# Nanobody changes against a Phyllobacterium DUF995 domain-containing protein

Target sequence: MAQDASWPTVTEEDLRKAITGTTLTGEVKAEPPFNFSEFLASDGKSRGKMIECCKPEQVVTKGMSYAGEWTLEKDSLCLTYEGEEQKICWRLQVKGDRFRMVDHQFGRVGEGQIRPGNPDNL

Starting nanobody, numbered sequentially along the chain: QVQLQESGGGLVQPGGSLRLSCAASGSNVDVPYMGWYRQPPGKQREWVATISNSGSLTYADSVKGRFAISRDNAKNTVYLQMNDLKPEDTAVYYCNALKNMRESWGQGTQVTVSS

Computed backbone of the complex, before any changes:
């Protein structure tokens, strides 16, 4: 997928600096959308949660926690979840405290905020 | 990784009904989102319906009142009951699952609504 022109081009090193030790909190543009929070620990571990939605028009899911390992490969955030052999990668763009990511295989879009540390206690 | 297998497609006359099934398998079958998409001939794939693991149901406007999604957790299977079928419902129907930010898709089953 082509990079959104409103998002700056950044190096892998700048991406690593922007997301290491942070929590990506946002919305995946599924039908209907769902919320998530994903902590990217500095040791390469990840922990995430699909977040139950409170709005009447949104599909409510049970909270679901998951864990894995993350890496950066050029402009992509790649995650290997516990119990799975293959990684999944998202082309990642950052701008200030905001991010946008697009799934390599299916083009699913996630967007949200980069929050310092692990504020959701993941 | 969740693996998905659709069944139940076929040829049906306008006004008829079909029930699609999607069997889920793999190391973890408690999947937050399961649903159906369809791809009409020559068109982009479009969303049809979703059921969550809490039982919430959501439908595309074009199928509301005619289609019903349901889930049998004991069989790890999602169903799409399609009633009052119209020629515009002709498409390949795909089962979809979303877990751990990973999407899984079935191979699809053809539904053709024609006289």
């Amino acid at each position: 997928m082509a990079q959104d022109a409103s998002w700056p081009t950044v190096t892998e090193e700048d991406l690593r600096k922007a997301i290491t030790g942070t929590t990506l909190t946002g919305e995946v543009k599924a039908e209907p959308p769902f919320n998530f929070s994903e902590f990217l620990a500095s040791d390469g571990k990840s922990r995430g949660k699909m977040i139950e939605c409170c709005k009447p028009e949104q599909v409510v899911t049970k909270g679901m926690s998951y864990a894995g390992e993350w890496t950066l490969e050029k402009d992509s955030l790649c995650l290997t979840y516990e119990g799975e052999e293959q990684k999944i990668c998202w082309r990642l763009q950052v701008k200030g405290d905001r991010f946008r990511m697009v799934d390599h295989q299916f083009g699913r879009v996630g967007e949200g905020q980069i929050r310092p540390g692990n504020p959701d206690n993941l | 990784q969740v693996q998905l297998q659709e069944s139940g497609g076929g040829l049906v006359q306008p006004g008829g009904s079909l029930r699609l099934s999607c069997a889920a398998s793999g190391s973890n079958v408690d999947v937050p989102y399961m649903g159906w998409y369809r791809q009409p001939p020559g068109k982009q794939r479009e969303w049809v319906a979703t059921i969550s693991n809490s039982g919430s149901l959501t439908y595309a406007d074009s199928v509301k009142g005619r289609f019903a999604i349901s889930r049998d957790n004991a069989k790890n299977t999602v169903y799409l009951q399609m009633n009052d079928l119209k020629p515009e419902d002709t498409a390949v129907y795909y089962c979809n699952a979303l877990k751990n930010m990973r999407e899984s898709w079935g191979q699809g089953t053809q539904v053709t609504v024609s006289s």

All structures and binding outcomes here were computed, not measured.

## S52A/E103I

Binder S52, in CDR2, hydrogen-bonded to the target's V60 backbone and lay against T61. Binder E103, in CDR3, touched target F106 and paired with R108, despite the like-charged D103 nearby. After S52A/E103I, the binder was predicted to bind far more loosely than the starting design, which remained the template. No reliable pose emerged, and the changes could not be judged separately.

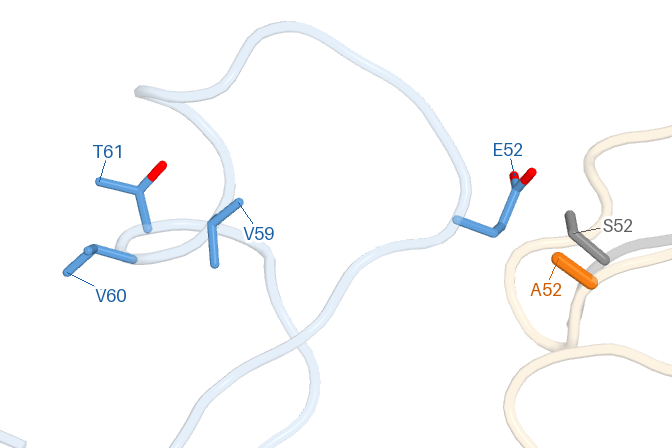
S52A near target V60 and T61, with the old side chain gray, the new one orange and target residues blue. Here and below, any dashes link polar atoms that lie close in one sampled model; some don't hold up in repeat predictions, and the text doesn't count them.

## R102I

Binder R102, in CDR3, formed a salt bridge with target E84, hydrogen-bonded to the Q86 backbone and touched I88. Given R102I, the binder was expected to bind far worse. It found no convincing placement, perhaps because this starting interface depended on polar links that isoleucine cannot make.

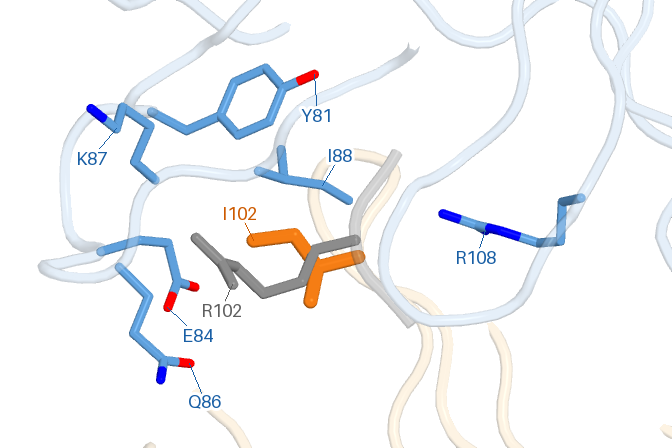
R102I near target E84, Q86 and I88.

## Y33G/R102F

Binder Y33, in CDR1, contacted target P32, F34, V59 and T61 and hydrogen-bonded to the P33 backbone, while R102 held target E84. With Y33G/R102F included, predicted binding fell far below the template's. The pose was uncertain, plausibly because two separate footholds had been disturbed together.

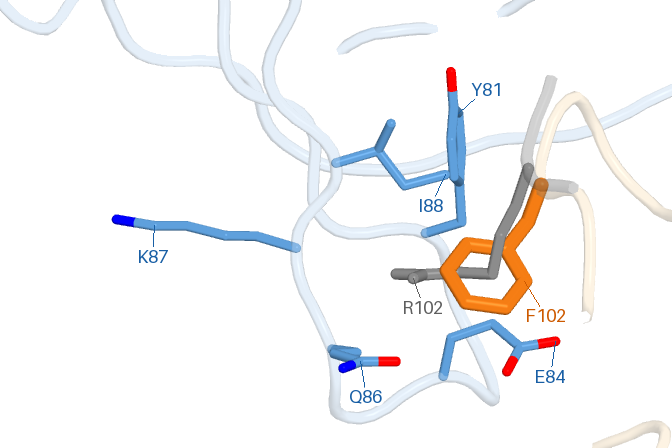
R102F near target Y81, E84 and I88.

## T58Y

Binder T58, in CDR2, rested on target V59. After T58Y, the binder was predicted to bind tighter, and this mutant became the template. The tyrosine lay against target P32 and hydrogen-bonded to E52. Binder S52, S54 and S56 also bonded to that glutamate, with S56 leaving the target's V60 backbone. This cluster of hydroxyls around a carboxylate probably explained the gain.

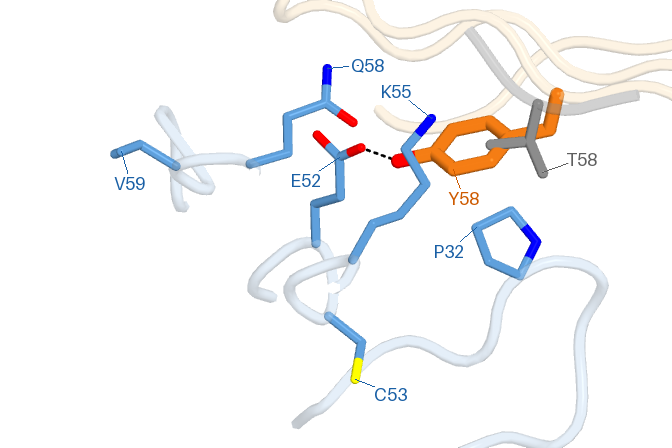
T58Y near target P32, E52 and V59.

## P32F/E103V

Binder P32, in CDR1, touched target M50 and M64, and binder E103 still paired with target R108 close to D103. Given P32F/E103V, the binder was expected to bind better, so both changes joined the template. The phenylalanine reached target F34, M50, I51, E52, G63 and M64, whereas the valine made no lasting contact. Filling a largely nonpolar patch and removing a charge clash could each have helped.

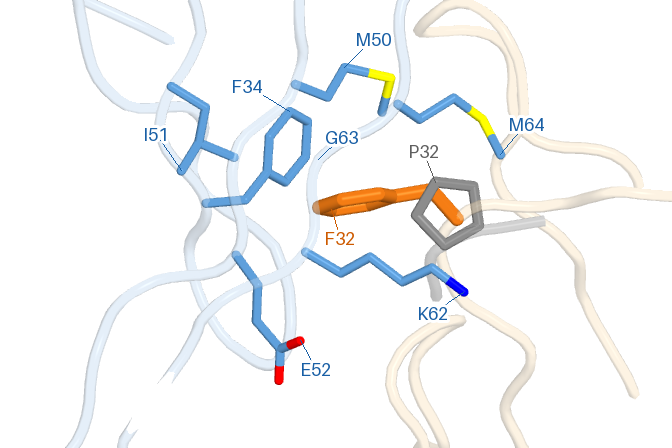
P32F among target F34, M50, I51 and M64.

## F32Y/Y33N

Binder F32 covered the patch around target M50, while Y33 touched target P32 and F34 and hydrogen-bonded to the P32–P33 backbone. With F32Y/Y33N included, the binder was predicted to trail the template by a wide margin. The pose shifted, leaving N33 against target M64 and Y32 only grazing it. The added hydroxyl may have fitted poorly, or asparagine may have been too short to replace the ring.

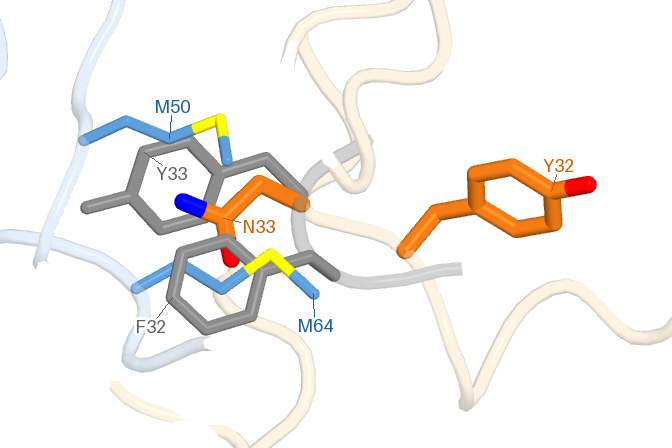
F32Y/Y33N near target M50 and M64, with the old binder laid onto the new pose.

## F32W/S52E

Binder F32 sat in that same patch, and S52 hydrogen-bonded to target E52. After F32W/S52E, modelled binding was far looser. The binder moved, W32 kept only target M64, and the new glutamate merely brushed target T61 and K62. Excess bulk at position 32 and repulsion from target E52 were both plausible causes.

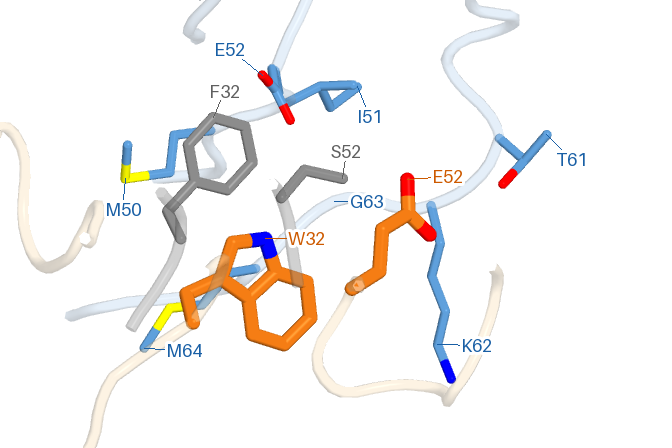
F32W/S52E near target M50, E52, K62 and M64.

## S54P

Binder S54, in CDR2, hydrogen-bonded to target E52 and touched K62. Given S54P, the binder was expected to bind much as before, and the template kept serine. Proline made only glancing contact with target E52, suggesting that this member of the hydroxyl cluster was dispensable.

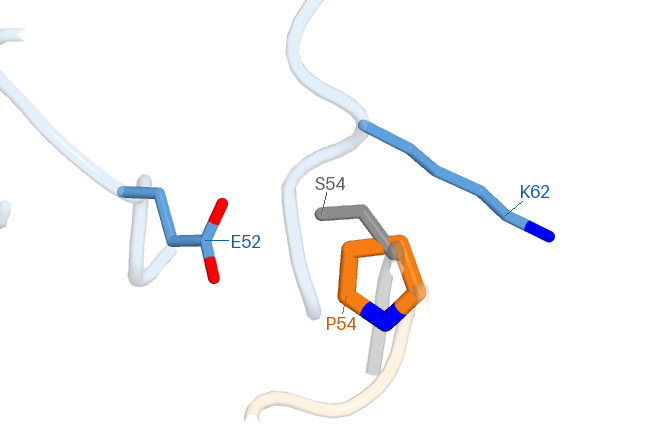
S54P near target E52 and K62.

## S52K

Binder S52 lay against target E52 and hydrogen-bonded to it. With S52K included, predicted binding dropped far below the template's. Lysine touched target P32 and formed a salt bridge with E52, but binder S56 and Y58 lost their bonds to that glutamate. The long side chain apparently disrupted a network worth more than the new charge pair.

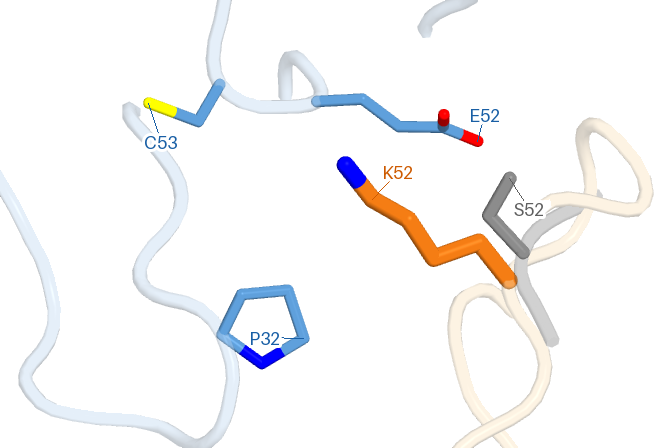
S52K near target P32 and E52.

## F32M/R102L

Binder F32 spanned target F34, M50 and M64, while R102 engaged target E84, Q86 and I88. After F32M/R102L, the binder was predicted to bind far more loosely. Leucine settled against target Y81, E84 and I88, but methionine found no stable contact, and binder Y33 lost its bonds to the target backbone. The loosened CDR1 was a likely contributor, though neither change was tested alone.

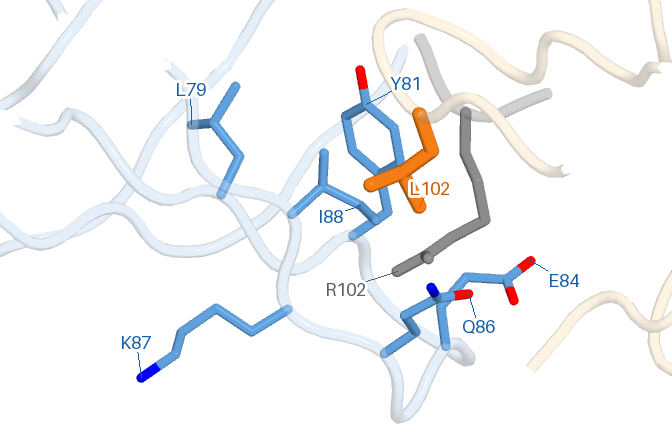
R102L near target Y81, E84 and I88.

## N100F

Binder N100, in CDR3, touched target Y81, bonded to it through the backbone, and hydrogen-bonded to E84. Given N100F, the binder was expected to bind about the same, so asparagine stayed. The ring contacted target M64, Y66, Y81 and E84, but binder M101 lost touch with target M50 and Y66. The added packing may simply have offset these losses and the missing hydrogen bonds.

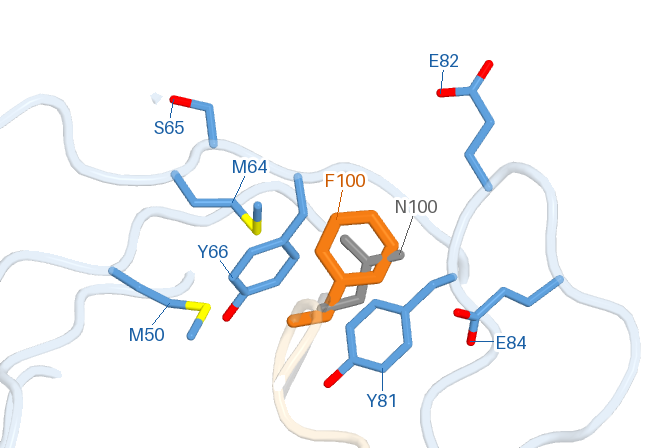
N100F near target M64, Y66, Y81 and E84.

## R102Y

Binder R102 still held target E84, the Q86 backbone and I88. With R102Y included, the binder was predicted to fall far short of the template. No trustworthy pose was found. A rigid aromatic ring may have been unable either to replace the polar links or to fit beside target I88.

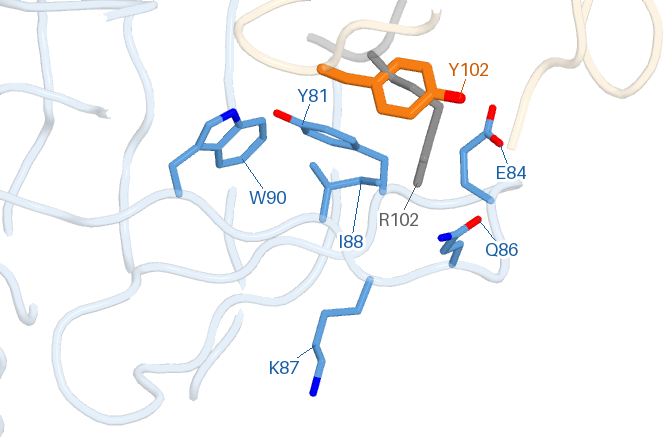
R102Y near target Y81, E84 and I88.

## Y33W/S52P

Binder Y33 gripped the target's P32–F34 stretch, and S52 bonded to target E52. After Y33W/S52P, modelled binding was looser. In a shifted pose, proline touched target E52 without a hydrogen bond, and tryptophan occupied target F34, M50, I51 and E52. Binder F32 lost target F34 and M50, so the larger ring seemed to compete with its neighbour.

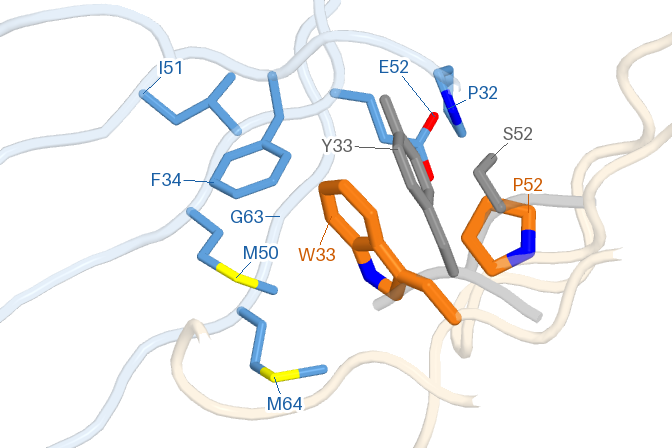
Y33W/S52P near target F34, M50, I51 and E52.

## N53Y/M101A

Binder N53, in CDR2, skimmed target K62, G63 and M64. Binder M101, in CDR3, nestled among target V28, F34, F36, M50, Y66 and W90. Given N53Y/M101A, the binder was expected to bind far worse. The pose changed: Y53 reached target M50 and M64, displacing binder F32 from much of its patch, and alanine touched only the target's own M101. Either the emptied hydrophobic pocket or that displacement could have been responsible.

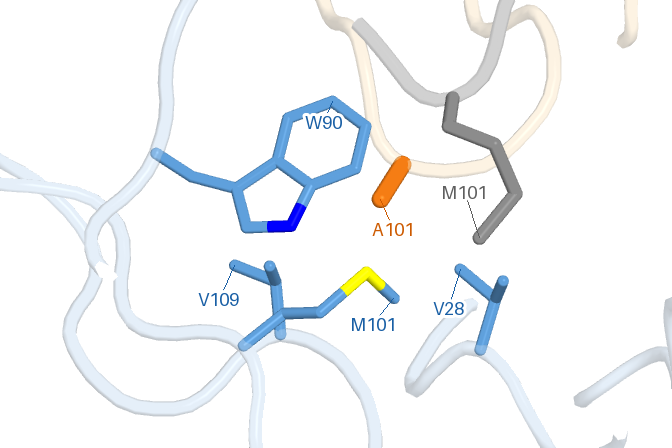
M101A near target V28, W90 and M101, with the old binder laid onto the new pose.

## V31S/R102D

Binder V31, in CDR1, had only marginal contact with target M64, while R102 paired with target E84. With V31S/R102D included, predicted binding was far below the template's. No dependable pose emerged. Placing an acid beside target E84 was a plausible cause, though the serine's effect was not isolated.

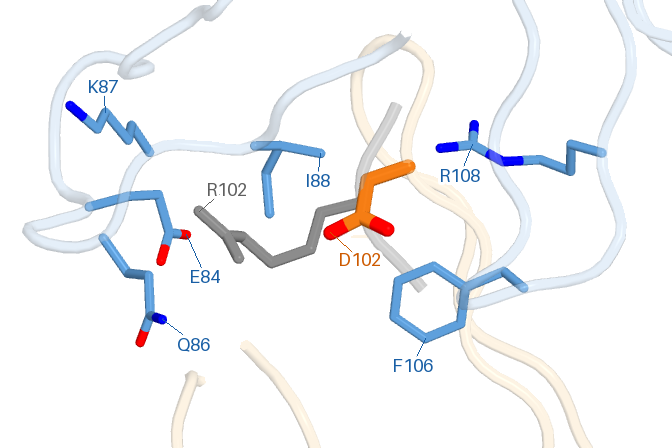
R102D near target E84, Q86 and I88.

## M34V/R102I

Binder M34, in CDR1, had no persistent target contact, and R102 engaged target E84, Q86 and I88. After M34V/R102I, the binder was predicted to bind tighter, and both changes were kept. Valine also stayed off the target, while isoleucine lay against target Y81, E84 and I88. Binder Y37 regained a hydrogen bond to target E31, the binder's M101 backbone bonded to target R108, and V103 reached target F106.

R102I alone had fared very poorly in the starting design. The intervening changes, M34V, or both may have let nonpolar packing replace the salt bridge, but the contacts did not settle which.

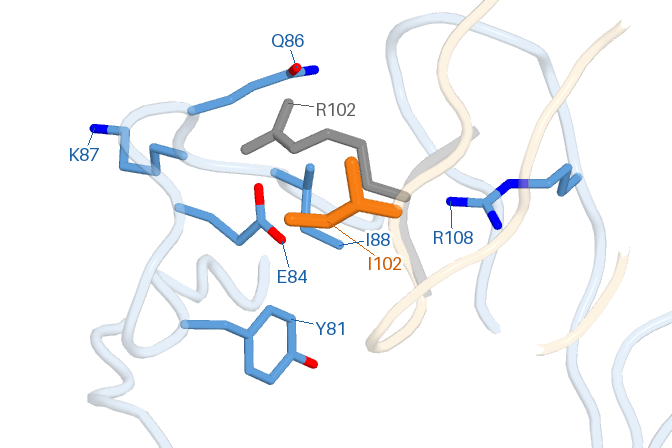
R102I near target Y81, E84, I88 and R108.

## The resulting design

The best design carried P32F/M34V/T58Y/R102I/E103V. It was predicted to bind far better than the start, with a confidently modelled interface.

Final sequence: QVQLQESGGGLVQPGGSLRLSCAASGSNVDVFYVGWYRQPPGKQREWVATISNSGSLYYADSVKGRFAISRDNAKNTVYLQMNDLKPEDTAVYYCNALKNMIVSWGQGTQVTVSS

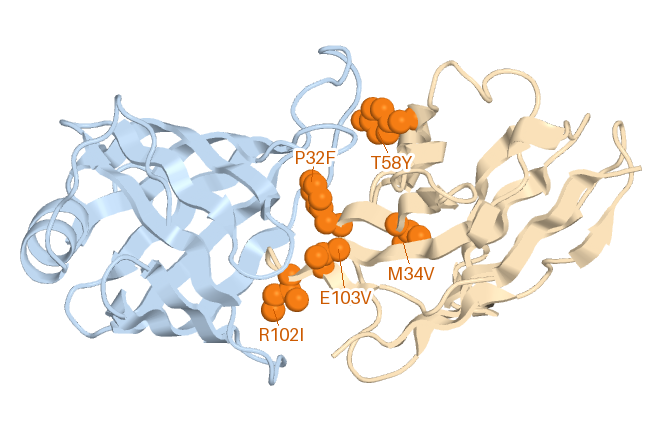
The whole final complex, with the target pale blue, the binder pale orange and side chains that differ from the start as orange spheres.

## What the target wants

The predictions favored nonpolar side chains on the target's exposed strands. Binder F32 covered target F34, M50, I51 and M64, and binder M101 filled the pocket of target F34, F36, Y66 and W90. Binder Y33 held the target's P32–P33 backbone. Mutants replacing F32, Y33 or M101 all had weaker predicted binding, although each carried a second change.

Around target E52, the models favored small hydroxyl side chains at binder positions 52 and 56, with tyrosine at 58 against target P32. Framework residues Y37 and W47 met target E31, and W105 met target F106. Proline at binder position 54 and phenylalanine at 100 were tolerated without predicted gain.

Binder position 102 depended on context: arginine served in earlier templates, and isoleucine was favored only alongside the other retained changes, including valine at 103. The predictions argued against aromatics or aspartate at 102, long charged residues at 52, and bulky neighbours that crowd F32, with the clearest evidence coming from the single changes R102Y and S52K.